Student: The target is a PEGA domain-containing protein, with this sequence: MRKTLLLGTLMIFAGAAQAEDLPLFNVSCPGNLAVSSDQGGPVYINGEAVASSAVDDRHFQVKTAQINLFISLEDDDSVTVQYSDQHGASGVCEAIDD

The starting minibinder is: SYMLEQMTEDLIREFEAEPDPYKYINYTVNWVNEVKDRYSAKDLLEAAKRVLEAMKALGAPEAVMDFIQDFLETVIAARAAKENQ

This is the structural model for those sequences.
């Protein structure tokens, strides 16, 4: 009596990686902070790529030692970037038009 | 003080009237800008606890709560540092 080979088709679905759906944006935050993102990230602060996390498909966070950002894709597809820094300063960043 | 209590209650009423809890961040930032230089770190801590408790009772998303808590902690620490100069 022979055990049958489990010829399972191993269907490795290339599952959609949990990629961040960061919107394209370019903003200037108070304190000379240039913050931008390519479509799908990463986020850049003054030209340096930083890690980000998705809260949901419209909200994203960046946490660094120097600054925290809360990024919102609004219903009209505009992007709002709020910041707080390590000194207690906070604000809403201004969009940079190209 | 009565003024800080009123301003804090006004902020909480803004949360209660707001259907989108992601707007709580904007309201909190505006409130901080009105109070951070006018009140002691101790008074701000007590007010901040009330603000965070109200957001939790309203079911604010955890990411909103975490951002606001980190922000408020930083503001209060900066205020306390100024008091010791």
């Amino acid at each position: 009596m022979r055990k049958t080979l489990l010829l399972g088709t191993l269907m490795i679905f290339a599952g959609a990686a949990q990629a961040e759906d960061l919107p394209l944006f370019n903003v200037s935050c108070p304190g000379n902070l240039a913050v931008s993102s390519d479509q799908g990230g990463p986020v850049y602060i003054n030209g340096e790529a930083v890690a980000s996390s998705a809260v949901d498909d419209r909200h994203f966070q960046v946490k660094t030692a120097q600054i925290n950002l809360f990024i919102s894709l609004e219903d009209d597809d505009s992007v709002t970037v709020q910041y707080s820094d390590q000194h207690g300063a906070s604000g809403v960043c201004e969009a940079i038009d190209d | 003080s009565y003024m800080l209590e009123q301003m804090t209650e006004d902020l909480i009423r803004e949360f209660e009237a707001e259907p989108d809890p992601y707007k709580y961040i904007n309201y909190t930032v505006n409130w901080v800008n009105e109070v951070k230089d006018r009140y002691s770190a101790k008074d701000l801590l007590e007010a901040a606890k009330r603000v965070l408790e109200a957001m939790k009772a309203l079911g604010a998303p955890e990411a909103v709560m975490d951002f606001i808590q980190d922000f408020l902690e930083t503001v209060i620490a900066a205020r306390a540092a100024k008091e010791n100069q």

Tutor: All structures and effects here come from computational prediction, with nothing measured in a lab.

Student: What does I25L+F67M do to the binder?

Tutor: It is predicted to be severely damaging. Binder Ile25, on helix 2, rests against target Phe70 and Gln82, while binder Phe67, on helix 4, covers target Asn68, Leu69 and Phe70. The variant cannot be placed reliably. Both replacements are hydrophobic, so shape probably matters, though neither can be blamed alone.

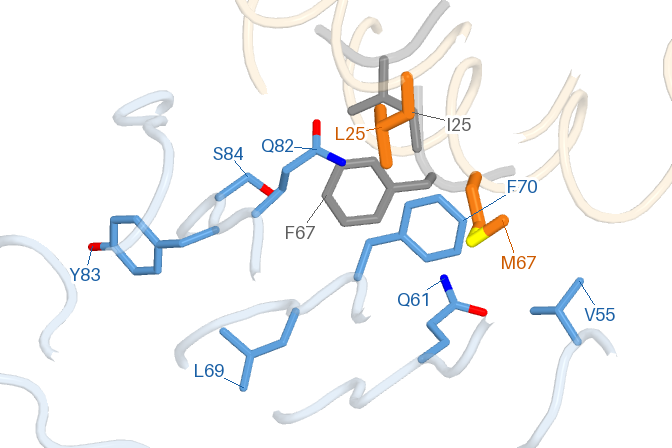
I25L+F67M, with old side chains in gray, new ones in orange, and target residues including Leu69, Phe70 and Gln82 in blue. Throughout, dashed lines are the polar contacts of just the one model drawn; some don't hold up in repeat predictions, and the text doesn't count them.

Student: And Y22R?

Tutor: A large predicted loss. Tyr22, on binder helix 2, lies against target Val55, His59 and Phe70 and hydrogen-bonds to Asp56. With arginine, no dependable binding arrangement emerges. A flexible, charged chain may be a poor substitute for a ring on this partly nonpolar patch.

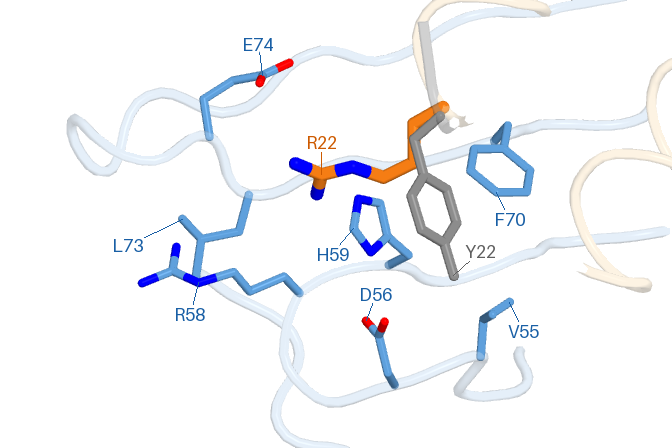
Y22R laid onto the earlier design's pose, near target Val55, Asp56, His59 and Phe70.

Student: How does T74N fare?

Tutor: It is predicted to be highly advantageous. On binder helix 4, Thr74 leans on target Gln86, His87 and Gly88. Asparagine stays against Gln86 and adds a hydrogen bond to the backbone of target Asp85, which its longer reach probably allows. This variant becomes the incumbent, the design that substitutions are added to and judged against.

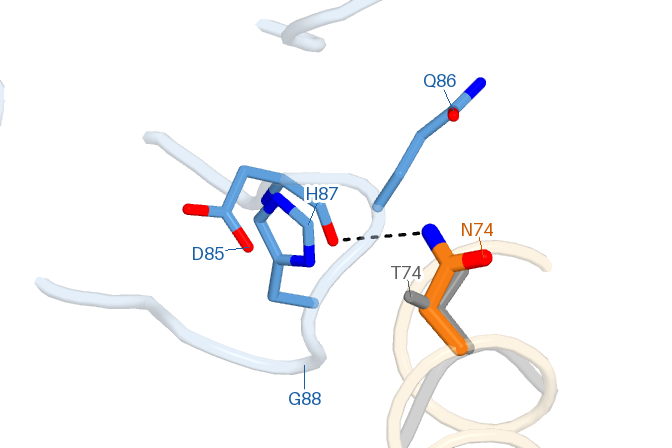
T74N beside target Asp85, Gln86, His87 and Gly88.

Student: What about Y22K?

Tutor: That is predicted to be very harmful. Lysine leaves all of the tyrosine's partners and forms a salt bridge with target Glu74. Binder Pro21 and Val64 now touch target Phe70, but the new contacts apparently cannot make up for the ring.

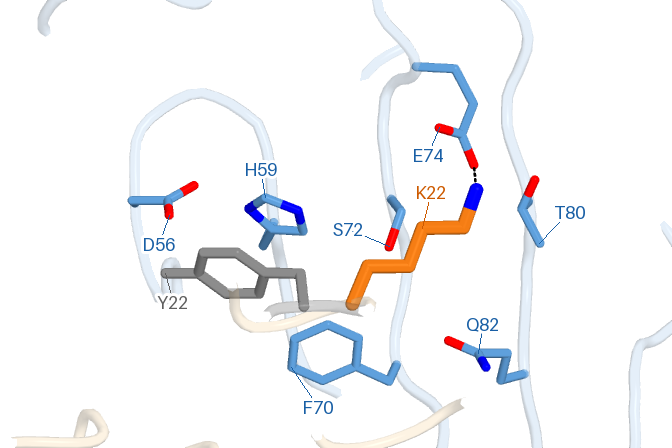
Y22K with target Asp56, His59, Phe70 and Glu74.

Student: What comes of F67V+F71Q?

Tutor: A large predicted loss. In the incumbent, binder Phe67 spans target Asn68, Leu69, Phe70 and Tyr83, whereas valine reaches only Phe70. One helical turn along, binder Phe71 lies on target Ser84 and Ser90, and glutamine trades that for a hydrogen bond to Ser90. Reduced packing at either position could be responsible.

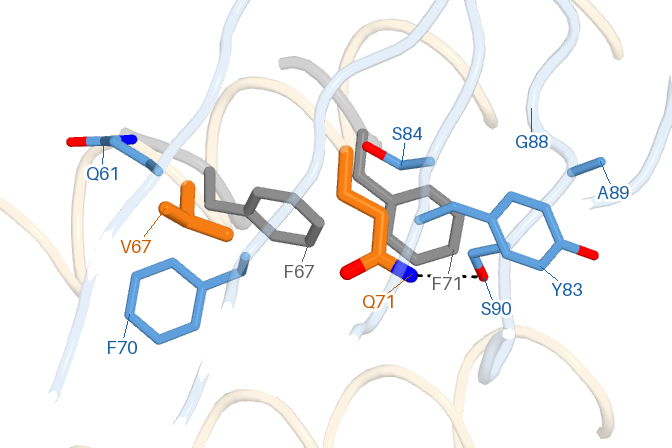
F67V+F71Q near target Phe70, Tyr83, Ser84 and Ser90.

Student: And S40T?

Tutor: It is predicted to be harmless, with no real gain, so the incumbent stays. Neither serine nor threonine at this binder loop position keeps a lasting contact with the target.

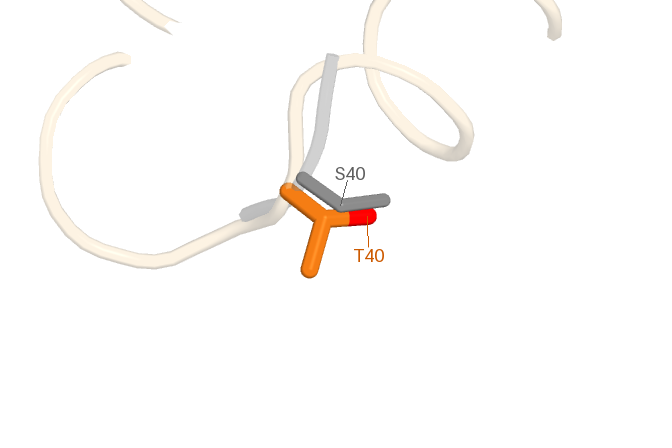
S40T, with no target residue near enough to draw.

Student: How about Y22H+N74V?

Tutor: The pair is predicted to be very damaging. Binder His22 keeps target His59 and Phe70 but loses Val55 and the bond to Asp56. Binder Val74 sits much as threonine did, and its side chain cannot hydrogen-bond to the backbone of target Asp85. This step does not separate the two effects.

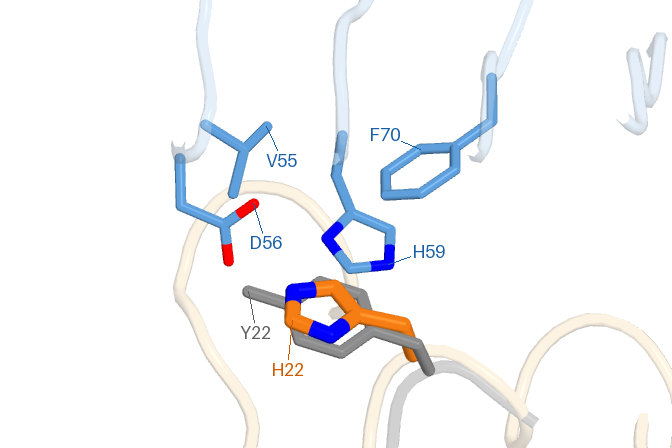
Y22H with target Val55, Asp56, His59 and Phe70.

Student: What happens with N26L+A63N?

Tutor: There is a large predicted loss. On binder helix 2, Asn26 only grazes target Gln82, and leucine grazes Gln82 and Val92. On binder helix 4, Ala63 and its replacement both meet target Val55. A polar amide may suit that nonpolar neighbor poorly, and binder Phe67 also loses target Tyr83, but the cause is uncertain.

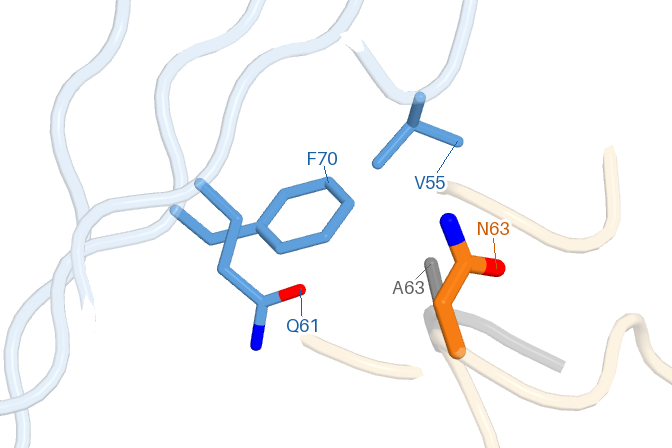
A63N near target Val55, Gln61 and Phe70.

Student: And Y22Q+I25R?

Tutor: It is predicted to be severely harmful, and no trustworthy complex results. Binder Tyr22 and Ile25 both touch target Phe70, so making one polar and the other charged plausibly strips that ring of hydrophobic cover.

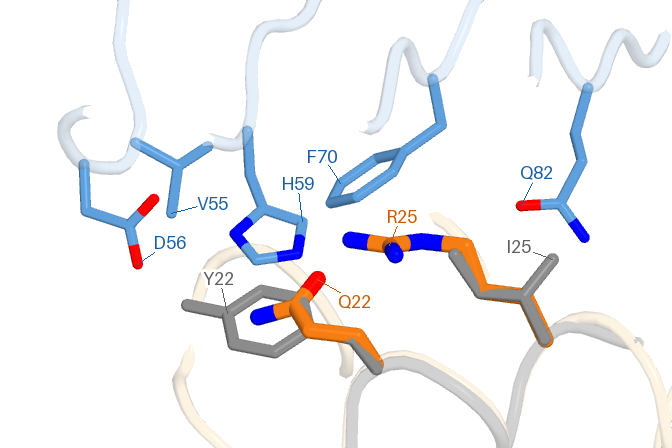
Y22Q+I25R laid onto the earlier design's pose, near target Val55, His59, Phe70 and Gln82.

Student: What does Y22L give?

Tutor: A large predicted loss. Leucine holds target His59 and Phe70 but not Val55 or Asp56. Along the helix, binder Ile25 loses target Gln82, and binder Val29 loses target Ser90. Hydrophobicity alone seems insufficient without tyrosine's reach and shape.

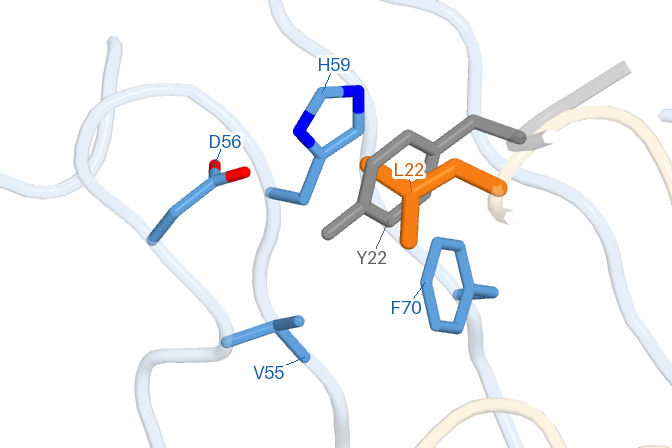
Y22L beside target Val55, Asp56, His59 and Phe70.

Student: How about N26E+V29I?

Tutor: The pair is predicted to be helpful, and both substitutions join T74N in the incumbent. Binder Glu26 still only brushes target Gln82, while the larger Ile29 keeps target Ser90 and adds Gly91. That packing may explain the gain, although neither change is examined alone. The salt bridge from binder Asp70 to target Lys63 disappears, suggesting it is dispensable.

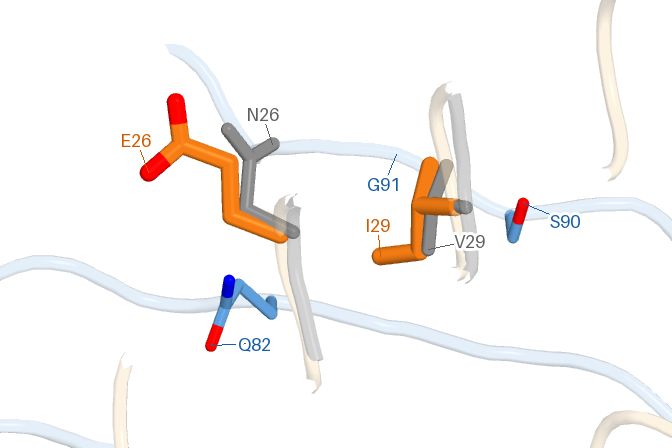
N26E+V29I with target Gln82, Ser90 and Gly91.

Student: And F67N?

Tutor: It is predicted to be strongly damaging. Binder Phe67 by now covers target Asn68, Leu69, Phe70, Tyr83 and Ser84, and the small, polar asparagine retains only Phe70. Binder Tyr22 also loses target Val55 and Asp56, so the phenylalanine may help seat both helices.

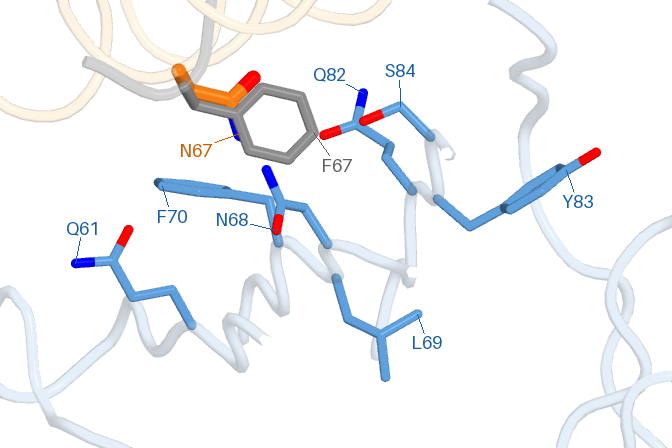
F67N among target Asn68, Leu69, Phe70, Tyr83 and Ser84.

Student: What is the effect of D66L+V75E?

Tutor: A predicted loss, though less severe. On binder helix 4, Asp66 skims target Lys63, while leucine has no stable partner. Binder Glu75 keeps valine's contact with target Gly88 and adds a hydrogen bond to Ser90. Binder Asp70 gains polar contacts too, but binder Tyr22, Ile29 and Phe67 lose target Asp56, Ser90 and Tyr83, respectively. Those losses may outweigh the additions.

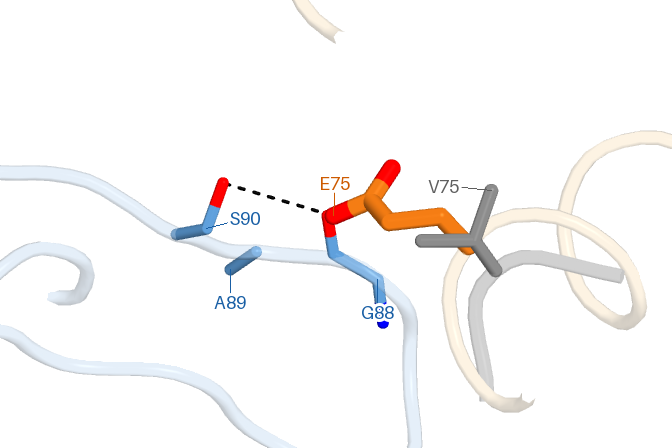
V75E near target Gly88, Ala89 and Ser90.

Student: How does F67L fare?

Tutor: It is predicted to be very harmful. Of the ring's partners, leucine touches only target Phe70, and binder Ile29 slips off target Gly91. Since leucine is also nonpolar, the breadth of the ring appears to be what counts.

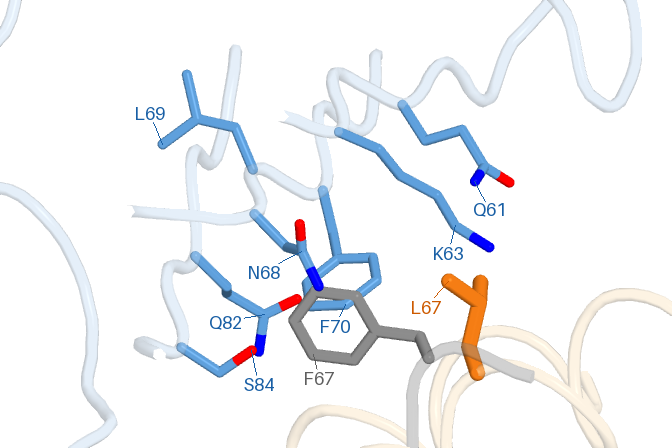
F67L with target Asn68, Leu69, Phe70 and Ser84.

Student: What about K23E?

Tutor: It is predicted to be tolerated, coming out about level, and is not carried forward. Lys23, on binder helix 2, forms a salt bridge with target Glu74, and glutamate puts like charges together instead. That pairing seems to contribute little, perhaps because water screens it.

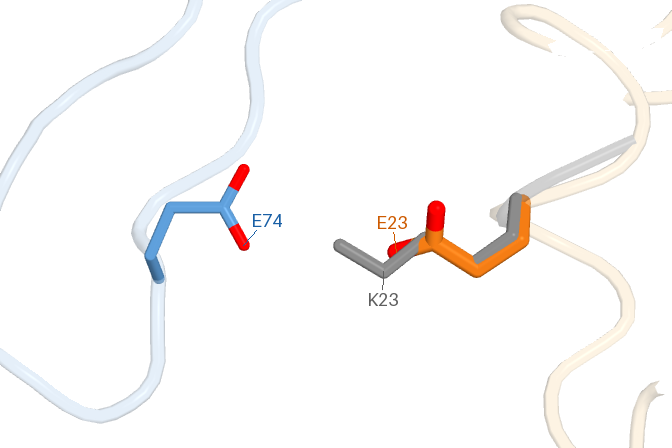
K23E beside target Glu74.

Student: And F67E?

Tutor: A large predicted loss. Glutamate forms a salt bridge with target Lys63 and still meets Phe70, but the ring's other contacts vanish, as does the bond from binder Tyr22 to target Asp56. A charge pair appears unable to replace broad packing here.

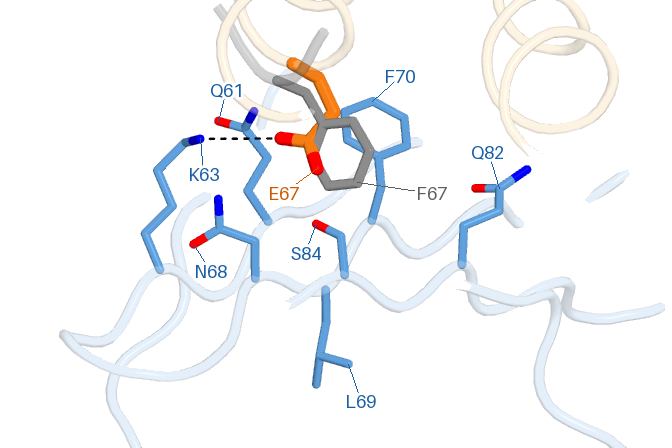
F67E near target Lys63, Asn68, Leu69 and Phe70.

Student: What does F71M do?

Tutor: It brings a predicted gain and enters the incumbent. Methionine lies on target Ser84 and Ser90, just as phenylalanine did. Elsewhere, binder Ile29 reaches target Gln82, binder Asn33 hydrogen-bonds to the backbone of target Ser90, and binder Asp70 regains target Lys63. A slimmer, flexible side chain may let its neighbors settle closer.

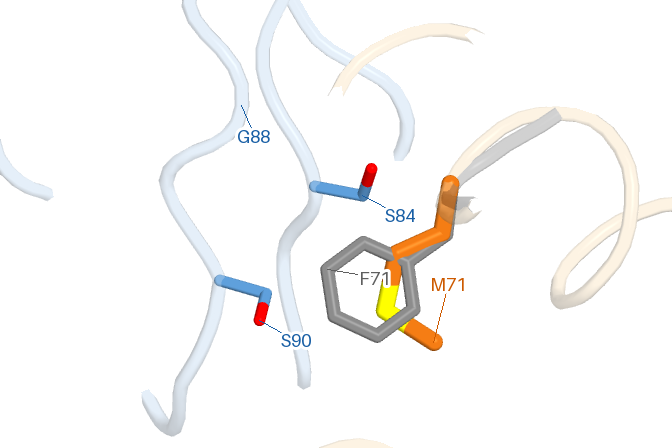
F71M with target Ser84, Gly88 and Ser90.

Student: How about K23V+M71R?

Tutor: That step is predicted to be highly damaging. Binder Val23 gives up what is now a faint contact with target Glu74. Binder Arg71 still meets target Ser84 and Ser90, but binder Ile29 and Asn33 both lose hold of that Ser90. Given the earlier tolerance at position 23, arginine is the likelier cause, though that is unproven.

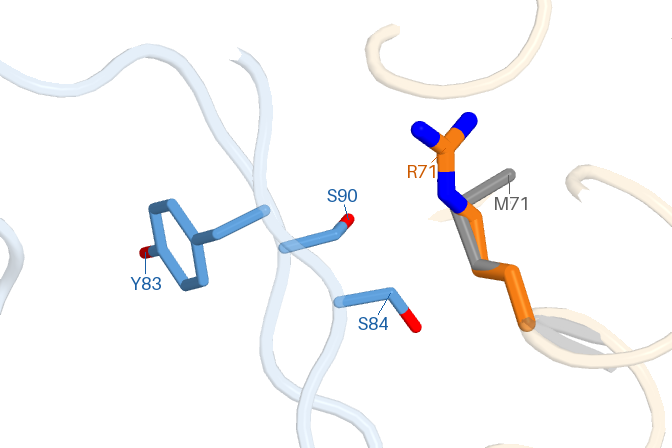
M71R beside target Tyr83, Ser84 and Ser90.

Student: And M71R+N74S?

Tutor: A large predicted loss. Binder Arg71 leaves target Ser84 for Gly88, Ala89 and Ser90, hydrogen-bonding to Ser90 and the Gly88 backbone. The shorter binder Ser74 touches target Gln86 but lacks the bond to Asp85. Binder Asn33 also loses its backbone bond, and binder Phe67 loses target Tyr83. Either substitution could contribute.

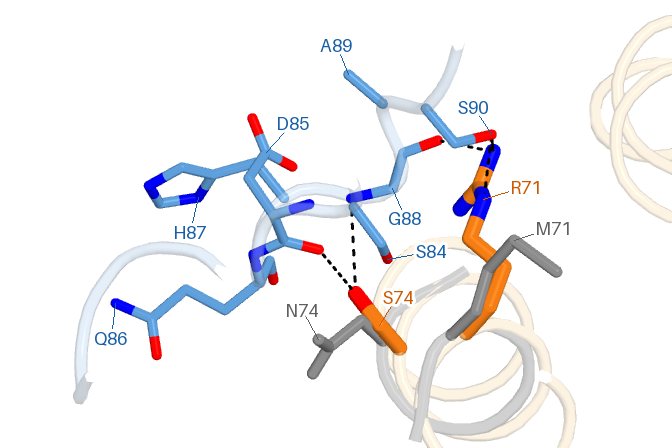
M71R+N74S with target Ser84, Asp85, Gln86, Gly88 and Ser90.

Student: Which design comes out best overall?

Tutor: The one carrying N26E+V29I+F71M+T74N, a large predicted gain over the start, with a confidently modelled interface.

Its sequence is: SYMLEQMTEDLIREFEAEPDPYKYIEYTINWVNEVKDRYSAKDLLEAAKRVLEAMKALGAPEAVMDFIQDMLENVIAARAAKENQ

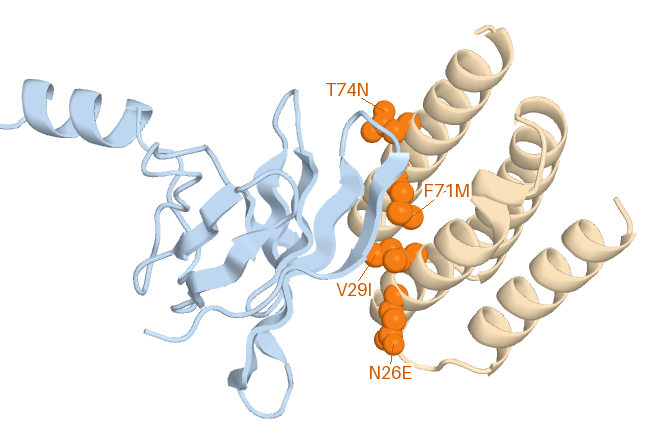
The whole final complex, with the target in pale blue, the binder in pale orange, and side chains that differ from the start as orange spheres.

Student: So what does this target want from a binder?

Tutor: The predictions favor two aromatic anchors, binder Tyr22 and Phe67, gathered with Ile25 around target Phe70. They also favor asparagine at binder position 74, reaching the backbone of target Asp85, and flexible, nonpolar methionine at binder position 71, over target Ser84 and Ser90. Nonpolar Ile29, Ala63 and Val75 complete the binder's packing, although the evidence for them, as for Ile25 and Glu26, comes from paired substitutions.

Binder positions 23 and 40 look permissive. The predictions argue against replacing either anchor with an aliphatic, polar or charged side chain and, less certainly, against arginine at binder position 71. They also disfavor giving up broad packing to gain a salt bridge or hydrogen bond.